The target is a CheW-like domain-containing protein from Gammaproteobacteria.

Target sequence: MTDDASRWCVLIPCSKTESWAVPQNCLAEIVTLHDTAEQPPRELSWRGVSVPVLDFGCDDGCRWRKQRDGTGLIAIFLGLEGEGCDYWGVAVRGEGLAVKRVFEQQVEEAPEAVQQHATAAFTLQGAVYQVPDLALLQKKIATGLNAAQY

Starting binder: SVKMEVTREGDTVTLEFKADNVKIEFEMDEEDFKEFYNAYESGDYIGNEIMRAFRIFMSVLKQLNVDFDSELFKRLMRDMKELAEEIQ

In silico complex, binder last:
């Protein structure tokens, strides 16, 4: 008997057209940056380790940080492959950052809306969210770091 | 300016933090809010998934230099207590 088919999720706007919904336990932290750069860094020093950062919205006009007095956010993910895991991040761009419990009856699957690097998509309260393929993304980051980008 | 508030709409309780260009929400139903508040009040966080989700929310607030001893934060805590008593 399932009395609350649900999951605590973090809703992460990544670009004008792509927002993610991930289980909260996939995230290590959401960090803030106050440097002078208008774009997210490619790597972030976090807790003594270098964390590569993905950016899906650099060309769509959805700013990562507004003006010089704004704050840039990066969501840092735990690596999927184990203990003492590698970390990687994604730039948060746009509105709608939220932590909430998502119930299965609140969502409508939207397989036609699945974007690149996602395994599924769904509509929640009038907006479309992607379920990112975290394993694929992590592999692409590791391959890019190790393979000299071929 | 900084804004922190708790609101109730129907059976949904939302904690909202907003400062400059950052806005983050922590949204739960009334049952989750009661569990959350009781755990917070008692200091019993062990094995609690809602408290883990709350830490993500709080991590953003901490990094934006929110003063947890401030009158603004104390008002938020008072509002949460009053809401918890109302939904009983």
């Amino acid at each position: 008997m399932t009395d609350d088919a649900s999951r605590w999720c973090v809703l992460i706007p990544c670009s004008k057209t792509e927002s993610w919904a991930v289980p909260q336990n996939c995230l290590a932290e959401i960090v803030t940056l106050h440097d002078t750069a208008e774009q997210p860094p490619r790597e972030l020093s976090w807790r003594g380790v270098s964390v590569p950062v993905l950016d899906f919205g650099c060309d769509d006009g959805c700013r990562w940080r507004k003006q010089r007095d704004g704050t840039g956010l990066i969501a840092i993910f735990l690596g999927l492959e184990g203990e003492g895991c590698d970390y990687w991040g994604v730039a948060v761009r746009g509105e709608g950052l939220a932590v909430k419990r998502v119930f299965e009856q609140q969502v409508e699957e939207a397989p036609e809306a699945v974007q690149q690097h996602a395994t599924a998509a769904f509509t929640l309260q009038g907006a479309v969210y992607q379920v990112p393929d975290l394993a694929l993304l992590q592999k692409k980051i590791a391959t890019g770091l190790n393979a000299a980008q071929y | 300016s900084v804004k922190m508030e708790v609101t109730r709409e129907g059976d949904t309780v939302t904690l909202e933090f907003k400062a400059d260009n950052v806005k983050i929400e922590f949204e739960m139903d009334e049952e989750d809010f009661k569990e959350f508040y009781n755990a917070y009040e008692s200091g019993d966080y062990i094995g609690n998934e809602i408290m883990r989700a709350f830490r993500i929310f709080m991590s953003v607030l901490k990094q934006l230099n929110v003063d947890f001893d401030s009158e603004l934060f104390k008002r938020l805590m008072r509002d949460m207590k009053e809401l918890a008593e109302e939904i009983q």

All structures and binding outcomes here come from calculation, not experiment.

## Mutant 1

The starting binder is the working design until a mutant outperforms it. How does V22S/I50F compare?

Prediction: Predicted affinity is much lower. In the binder's loop, V22 rests against target T71 and L73, whereas the small, polar serine only grazes T71. F50 in helix 2 still meets target W8, but binder D32 and E49 no longer do.

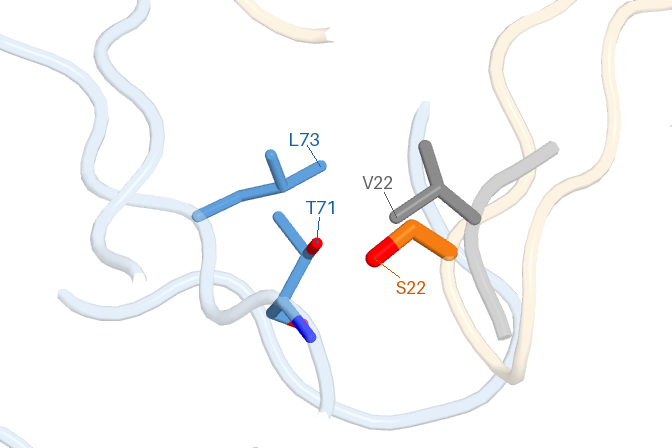
V22S beside target T71 and L73, with the old side chain gray, the new one orange and target residues blue. These views use one predicted model apiece and draw its polar contacts as dashes; the text follows the consensus of the predictions, so the two can differ.

## Mutant 2

What does N21A/V22Y/D32E/I50W do?

Prediction: The calculation strongly disfavors it and finds no reliable binding arrangement. Alanine cannot make the side-chain hydrogen bonds available to binder N21, and the larger rings may crowd target T71, L73 and W8, but the cause is unresolved.

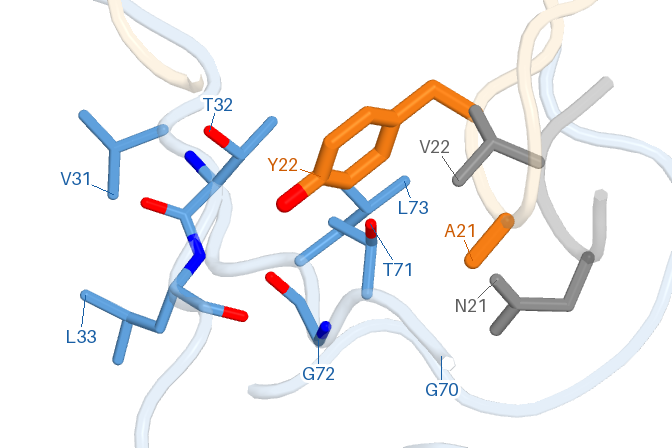
N21A and V22Y, laid onto the working design's pose near target T71 and L73.

## Mutant 3

How does N21D/K23A/A53Q/L64Q fare?

Prediction: Predicted affinity decreases sharply, and the binder sits differently. Its loop loses N21's hydrogen bond to the target T71 backbone, and Q64 abandons leucine's contacts with target T32 and T71. Binder Q53 reaches target Q24, apparently too little compensation.

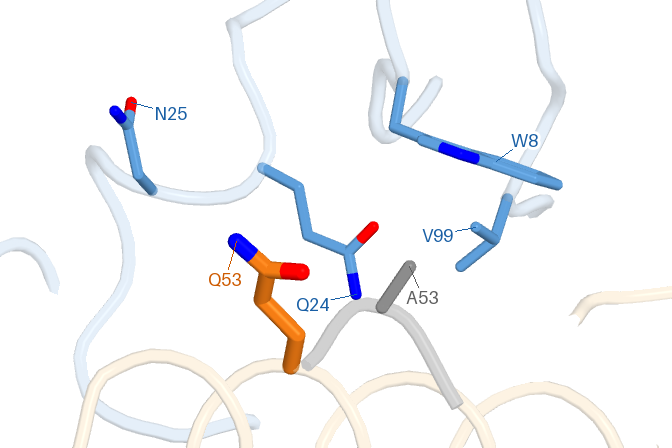
A53Q with target W8, Q24 and V99.

## Mutant 4

What follows from F26Q/E27P/D32L/R52L?

Prediction: This mutant is heavily disfavored by the calculation, and its placement is uncertain. Binder E27 in strand 3 pairs with the backbone of target V99, which proline, lacking an amide hydrogen, would probably disrupt. The charges that meet target K100 and R101 also disappear.

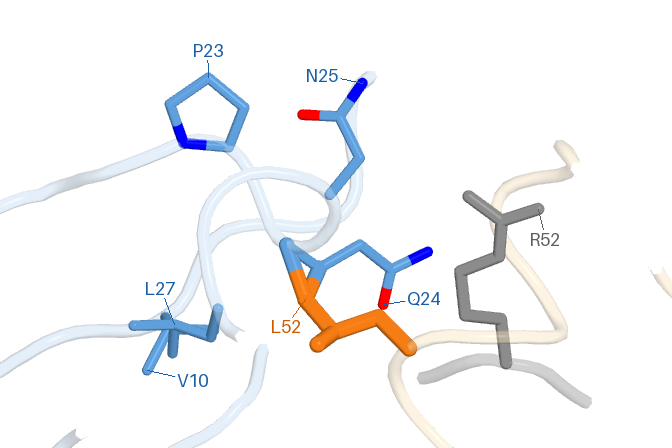
R52L near target Q24 and N25.

## Mutant 5

What is the effect of D32A/I50Y?

Prediction: Predicted affinity is far lower, with no dependable model of the complex. Alanine cannot reproduce the salt bridge from D32, in binder helix 1, to target R101. Tyrosine may also fit poorly beside target W8.

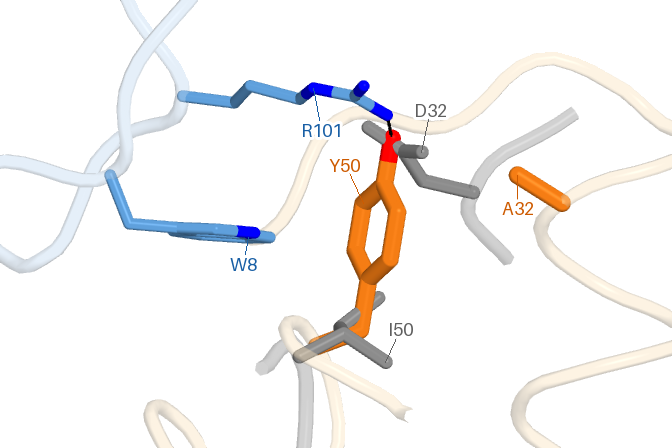
I50Y and D32A with target W8 and R101.

## Mutant 6

How does E25R/E27Q/E49L/A53L compare?

Prediction: The calculation disfavors it by a wide margin. Backbone pairing with target L97 and V99 survives, but neutral Q27 loses the salt bridge to target K100. Binder L53 moves from target W8 to Q24 and V99, and binder F26 also leaves W8, so both charge pairing and packing may suffer.

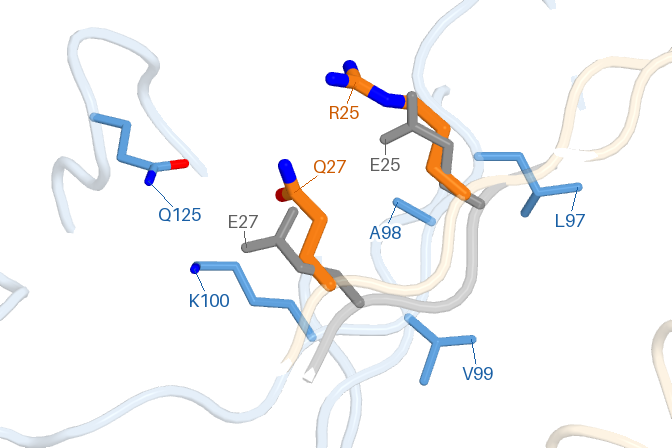
E27Q and E25R along target L97 to K100.

## Mutant 7

What happens with I56S/V60W in helix 2?

Prediction: Predicted affinity decreases, and the binder shifts. Its I56 covers hydrophobic target L27, I30 and V99, while serine only brushes target Q24. Binder W60 spreads over that same patch, which may partly offset the loss.

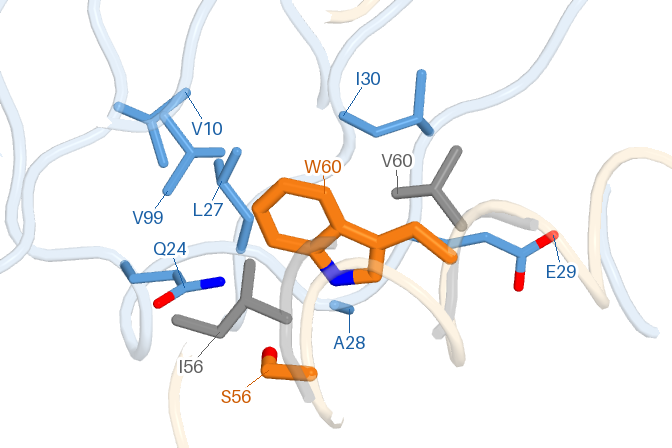
V60W and I56S near target L27, I30 and V99, with the old binder laid onto the new pose.

## Mutant 8

Where does F26Y/E27D/S59A/L64Y stand?

Prediction: Its predicted affinity is much lower. Binder Y26 and D27 preserve their predecessors' contacts. Y64 trades packing on target T32 and T71 for contact with H34 and a hydrogen bond to T71, while binder Q63 loses its bond to target E29. These modest differences do not readily explain the drop.

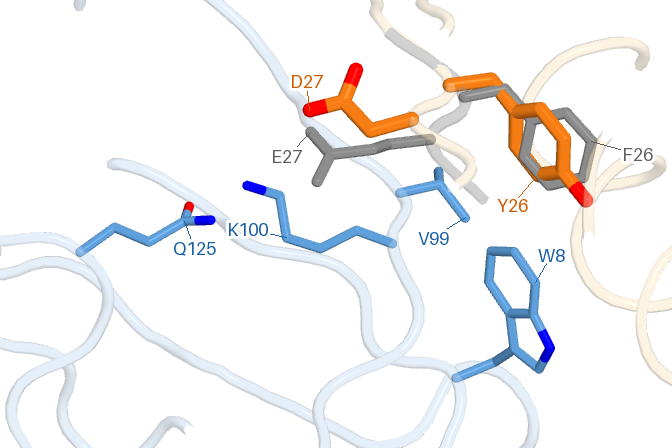
E27D and F26Y with target W8, V99 and K100.

## Mutant 9

What does K23T/E49M/I56A/Q63R bring?

Prediction: A large decrease in predicted affinity. Binder A56 no longer reaches the hydrophobic patch, and R63 loses glutamine's hydrogen bonds to target E29 and the I30 and T32 backbone. A new backbone bond from binder T23 to target L97 seems unable to cover these losses.

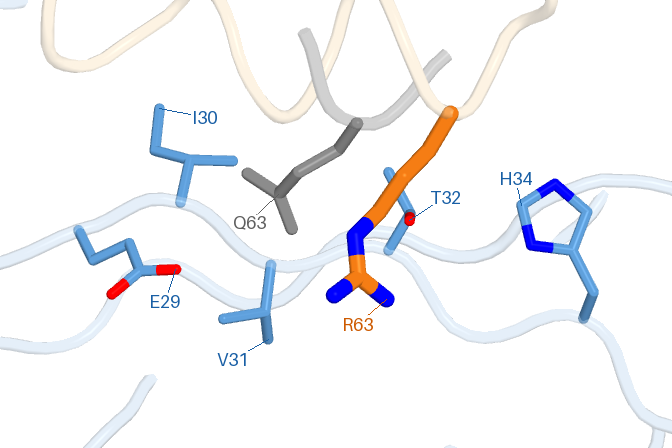
Q63R beside target E29, I30, T32 and H34.

## Mutant 10

How does F26I/V60A fare?

Prediction: Predicted affinity is about the same, so the working design stays. Binder I26 keeps target V99 but leaves W8, and A60 still touches target I30. Binder K23 gains backbone bonds to target E95 and L97, perhaps balancing the lost packing.

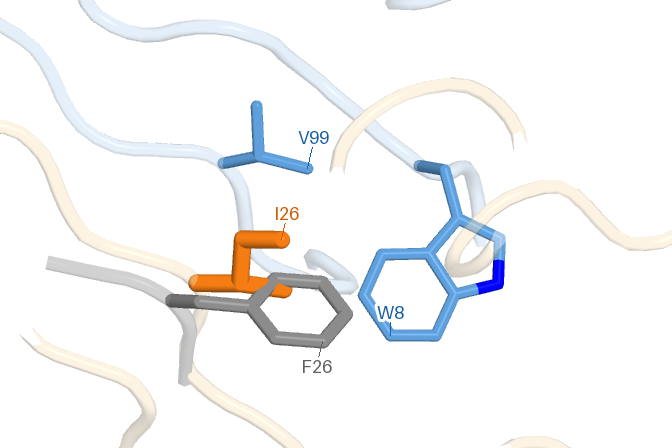
F26I with target W8 and V99.

## Mutant 11

What results from N21V/E25F/R52Y/S59K?

Prediction: The mutant is strongly disfavored by the calculation, which cannot place it with confidence. The changes replace the binder's polar N21, near target T71, and put a rigid ring where flexible R52 meets target Q24. Which matters most is unclear.

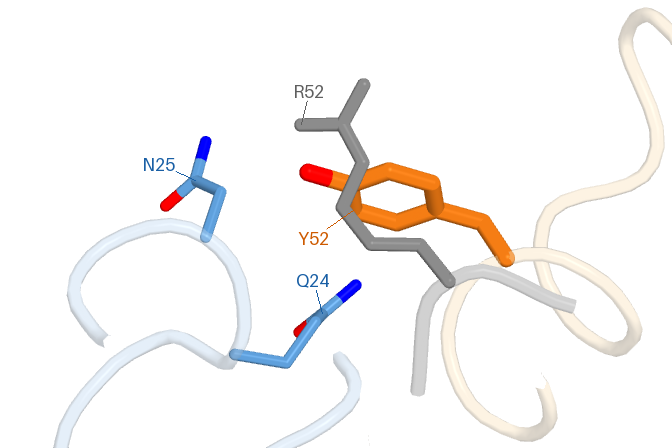
R52Y near target Q24 and N25.

## Mutant 12

What does E27D/D29K do to strand 3?

Prediction: Predicted affinity is lower. Binder D27 retains the salt bridge to target K100 and K29 gains packing on target F103, while binder D32 slips off target W8. The contacts offer no clear explanation.

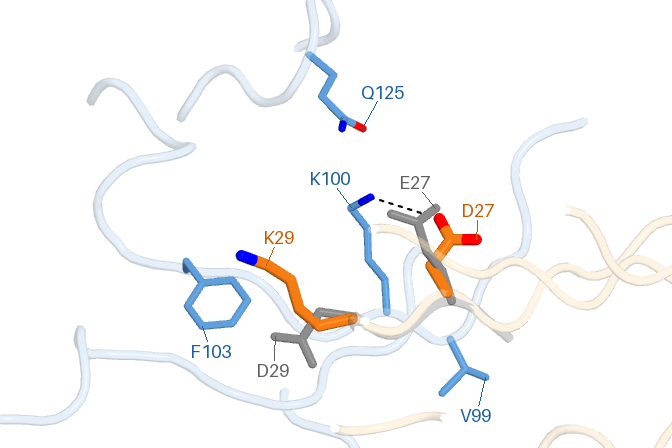
E27D and D29K with target V99, K100 and F103.

## Mutant 13

How does I24V/M28R compare?

Prediction: Predicted affinity decreases greatly. Binder V24 touches target V99 instead of L97, and R28 loses methionine's light contact with target W8. Binder E25 loses its backbone bond to target L97, and E27 its salt bridge to target K100, suggesting a poorly seated strand.

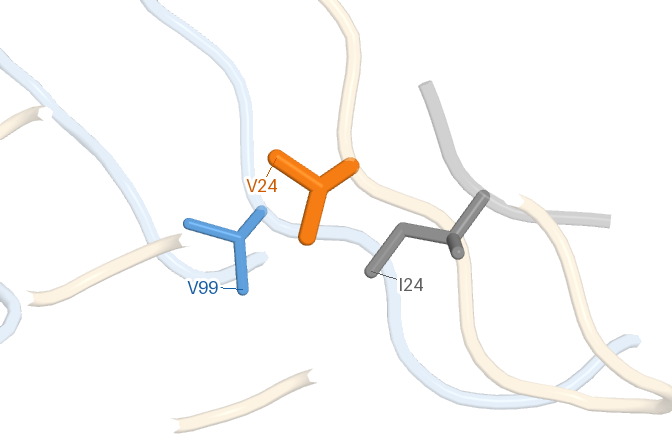
I24V near target V99, with the old binder laid onto the new pose.

## Mutant 14

What is the outcome of K23N/F26T/E49V/I50Y?

Prediction: The calculation strongly disfavors it, and no convincing complex emerges. Binder F26, E49 and I50 all lie against target W8, so replacing them together may spoil that fit. Every mutant with an aromatic residue at binder position 50 fares badly, though none tests it alone.

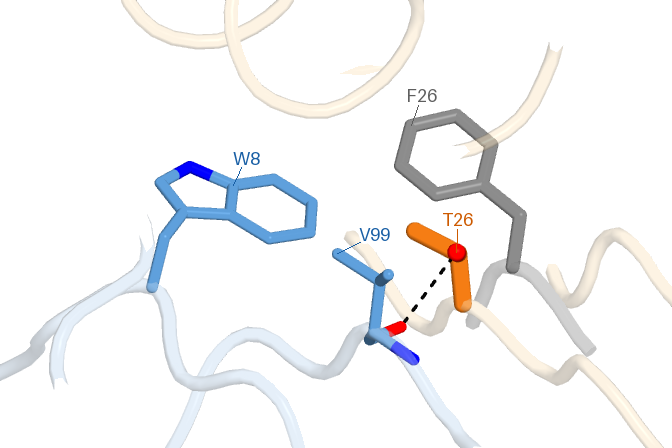
F26T with target W8 and V99.

## Mutant 15

What happens with M28L/Q63E?

Prediction: Predicted affinity increases, and this becomes the working design. In strand 3, L28 packs against target W8, which methionine only skims, and binder R55 gains hydrogen bonds to target Q24. Binder E63 keeps its packing on target V31 and T32 but loses glutamine's hydrogen bonds and brings a negative charge near target E29. Leucine is thus the likelier source of the gain, though it is not tested separately.

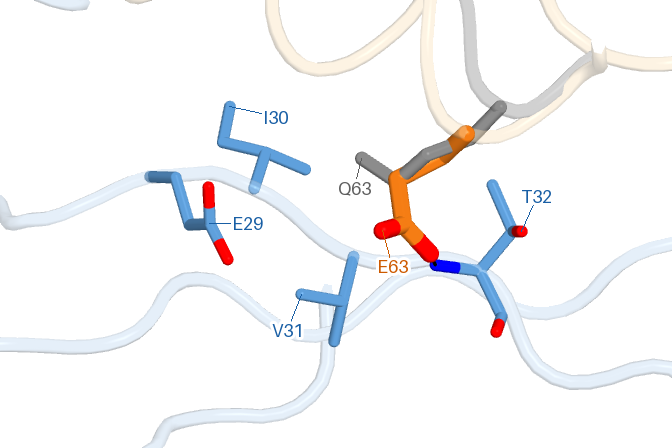
Q63E beside target E29, I30, V31 and T32.

## Mutant 16

How does E25I/D32T/I56H/E63P fare against this working design?

Prediction: Predicted affinity is far lower, and the binder moves. Its H56 leaves the hydrophobic patch, T32 loses the salt bridge to target R101, and I25 keeps backbone pairing with target V99 but not L97. Proline may also distort helix 2.

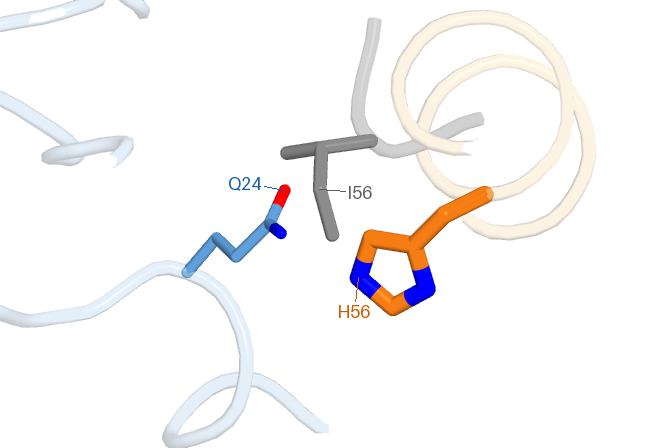
I56H near target Q24, with the old binder laid onto the new pose.

## Mutant 17

What does M4L/V22F/E25K/E63Q do?

Prediction: It is favored by the calculation and becomes the working design. Binder F22 offers target T71 and L73 a larger hydrophobic surface, and K25 adds packing on target A98 while keeping its backbone bonds. Restored Q63 removes the like charge near target E29 and again bonds to the I30 and T32 backbone. Binder L4 makes no lasting target contact. No single change can be given the credit.

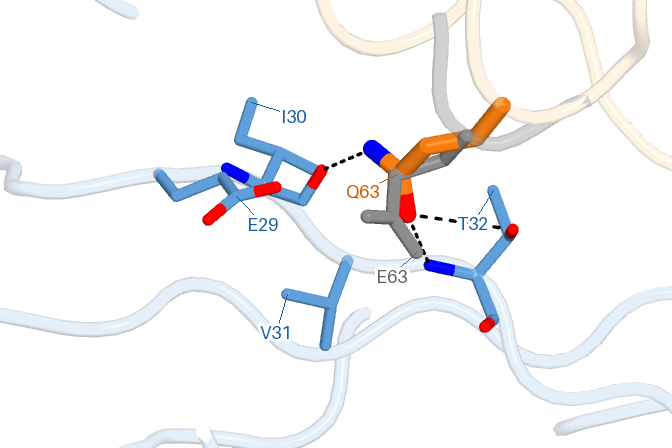
E63Q beside target E29, I30, V31 and T32.

## What the target wants

The best design overall carries M4L/V22F/E25K/M28L relative to the start and has higher predicted affinity.

Final binder: SVKLEVTREGDTVTLEFKADNFKIKFELDEEDFKEFYNAYESGDYIGNEIMRAFRIFMSVLKQLNVDFDSELFKRLMRDMKELAEEIQ

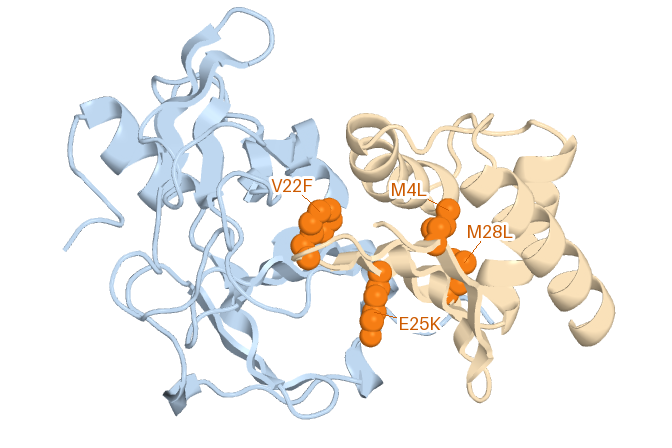
The final complex, with the target pale blue, the binder pale orange and side chains that differ from the start as orange spheres.

The predictions favor a binder strand whose positions 25 and 27 pair with the backbone of target L97 and V99, with isoleucine at 24 against L97. Acidic E27 and D32 complement target K100 and R101. Around target W8, the favored binder residues are hydrophobic F26, L28 and I50, plus small A53.

In helix 2, the predictions favor isoleucine at 56 for the hydrophobic patch around target V99, and glutamine at 63 for the target's I30 and T32 backbone. In the loop, they favor N21 bonding to target T71 and a hydrophobic residue at 22 against T71 and L73. Smaller side chains appear tolerated at 26 and 60, at least as the F26I/V60A pair.

The predictions argue against proline in the pairing strand or helix 2, aromatics at 50, small or polar residues at 56, and removing the acid at 27 or 32. Since every mutant combines changes, each of these preferences is an inference.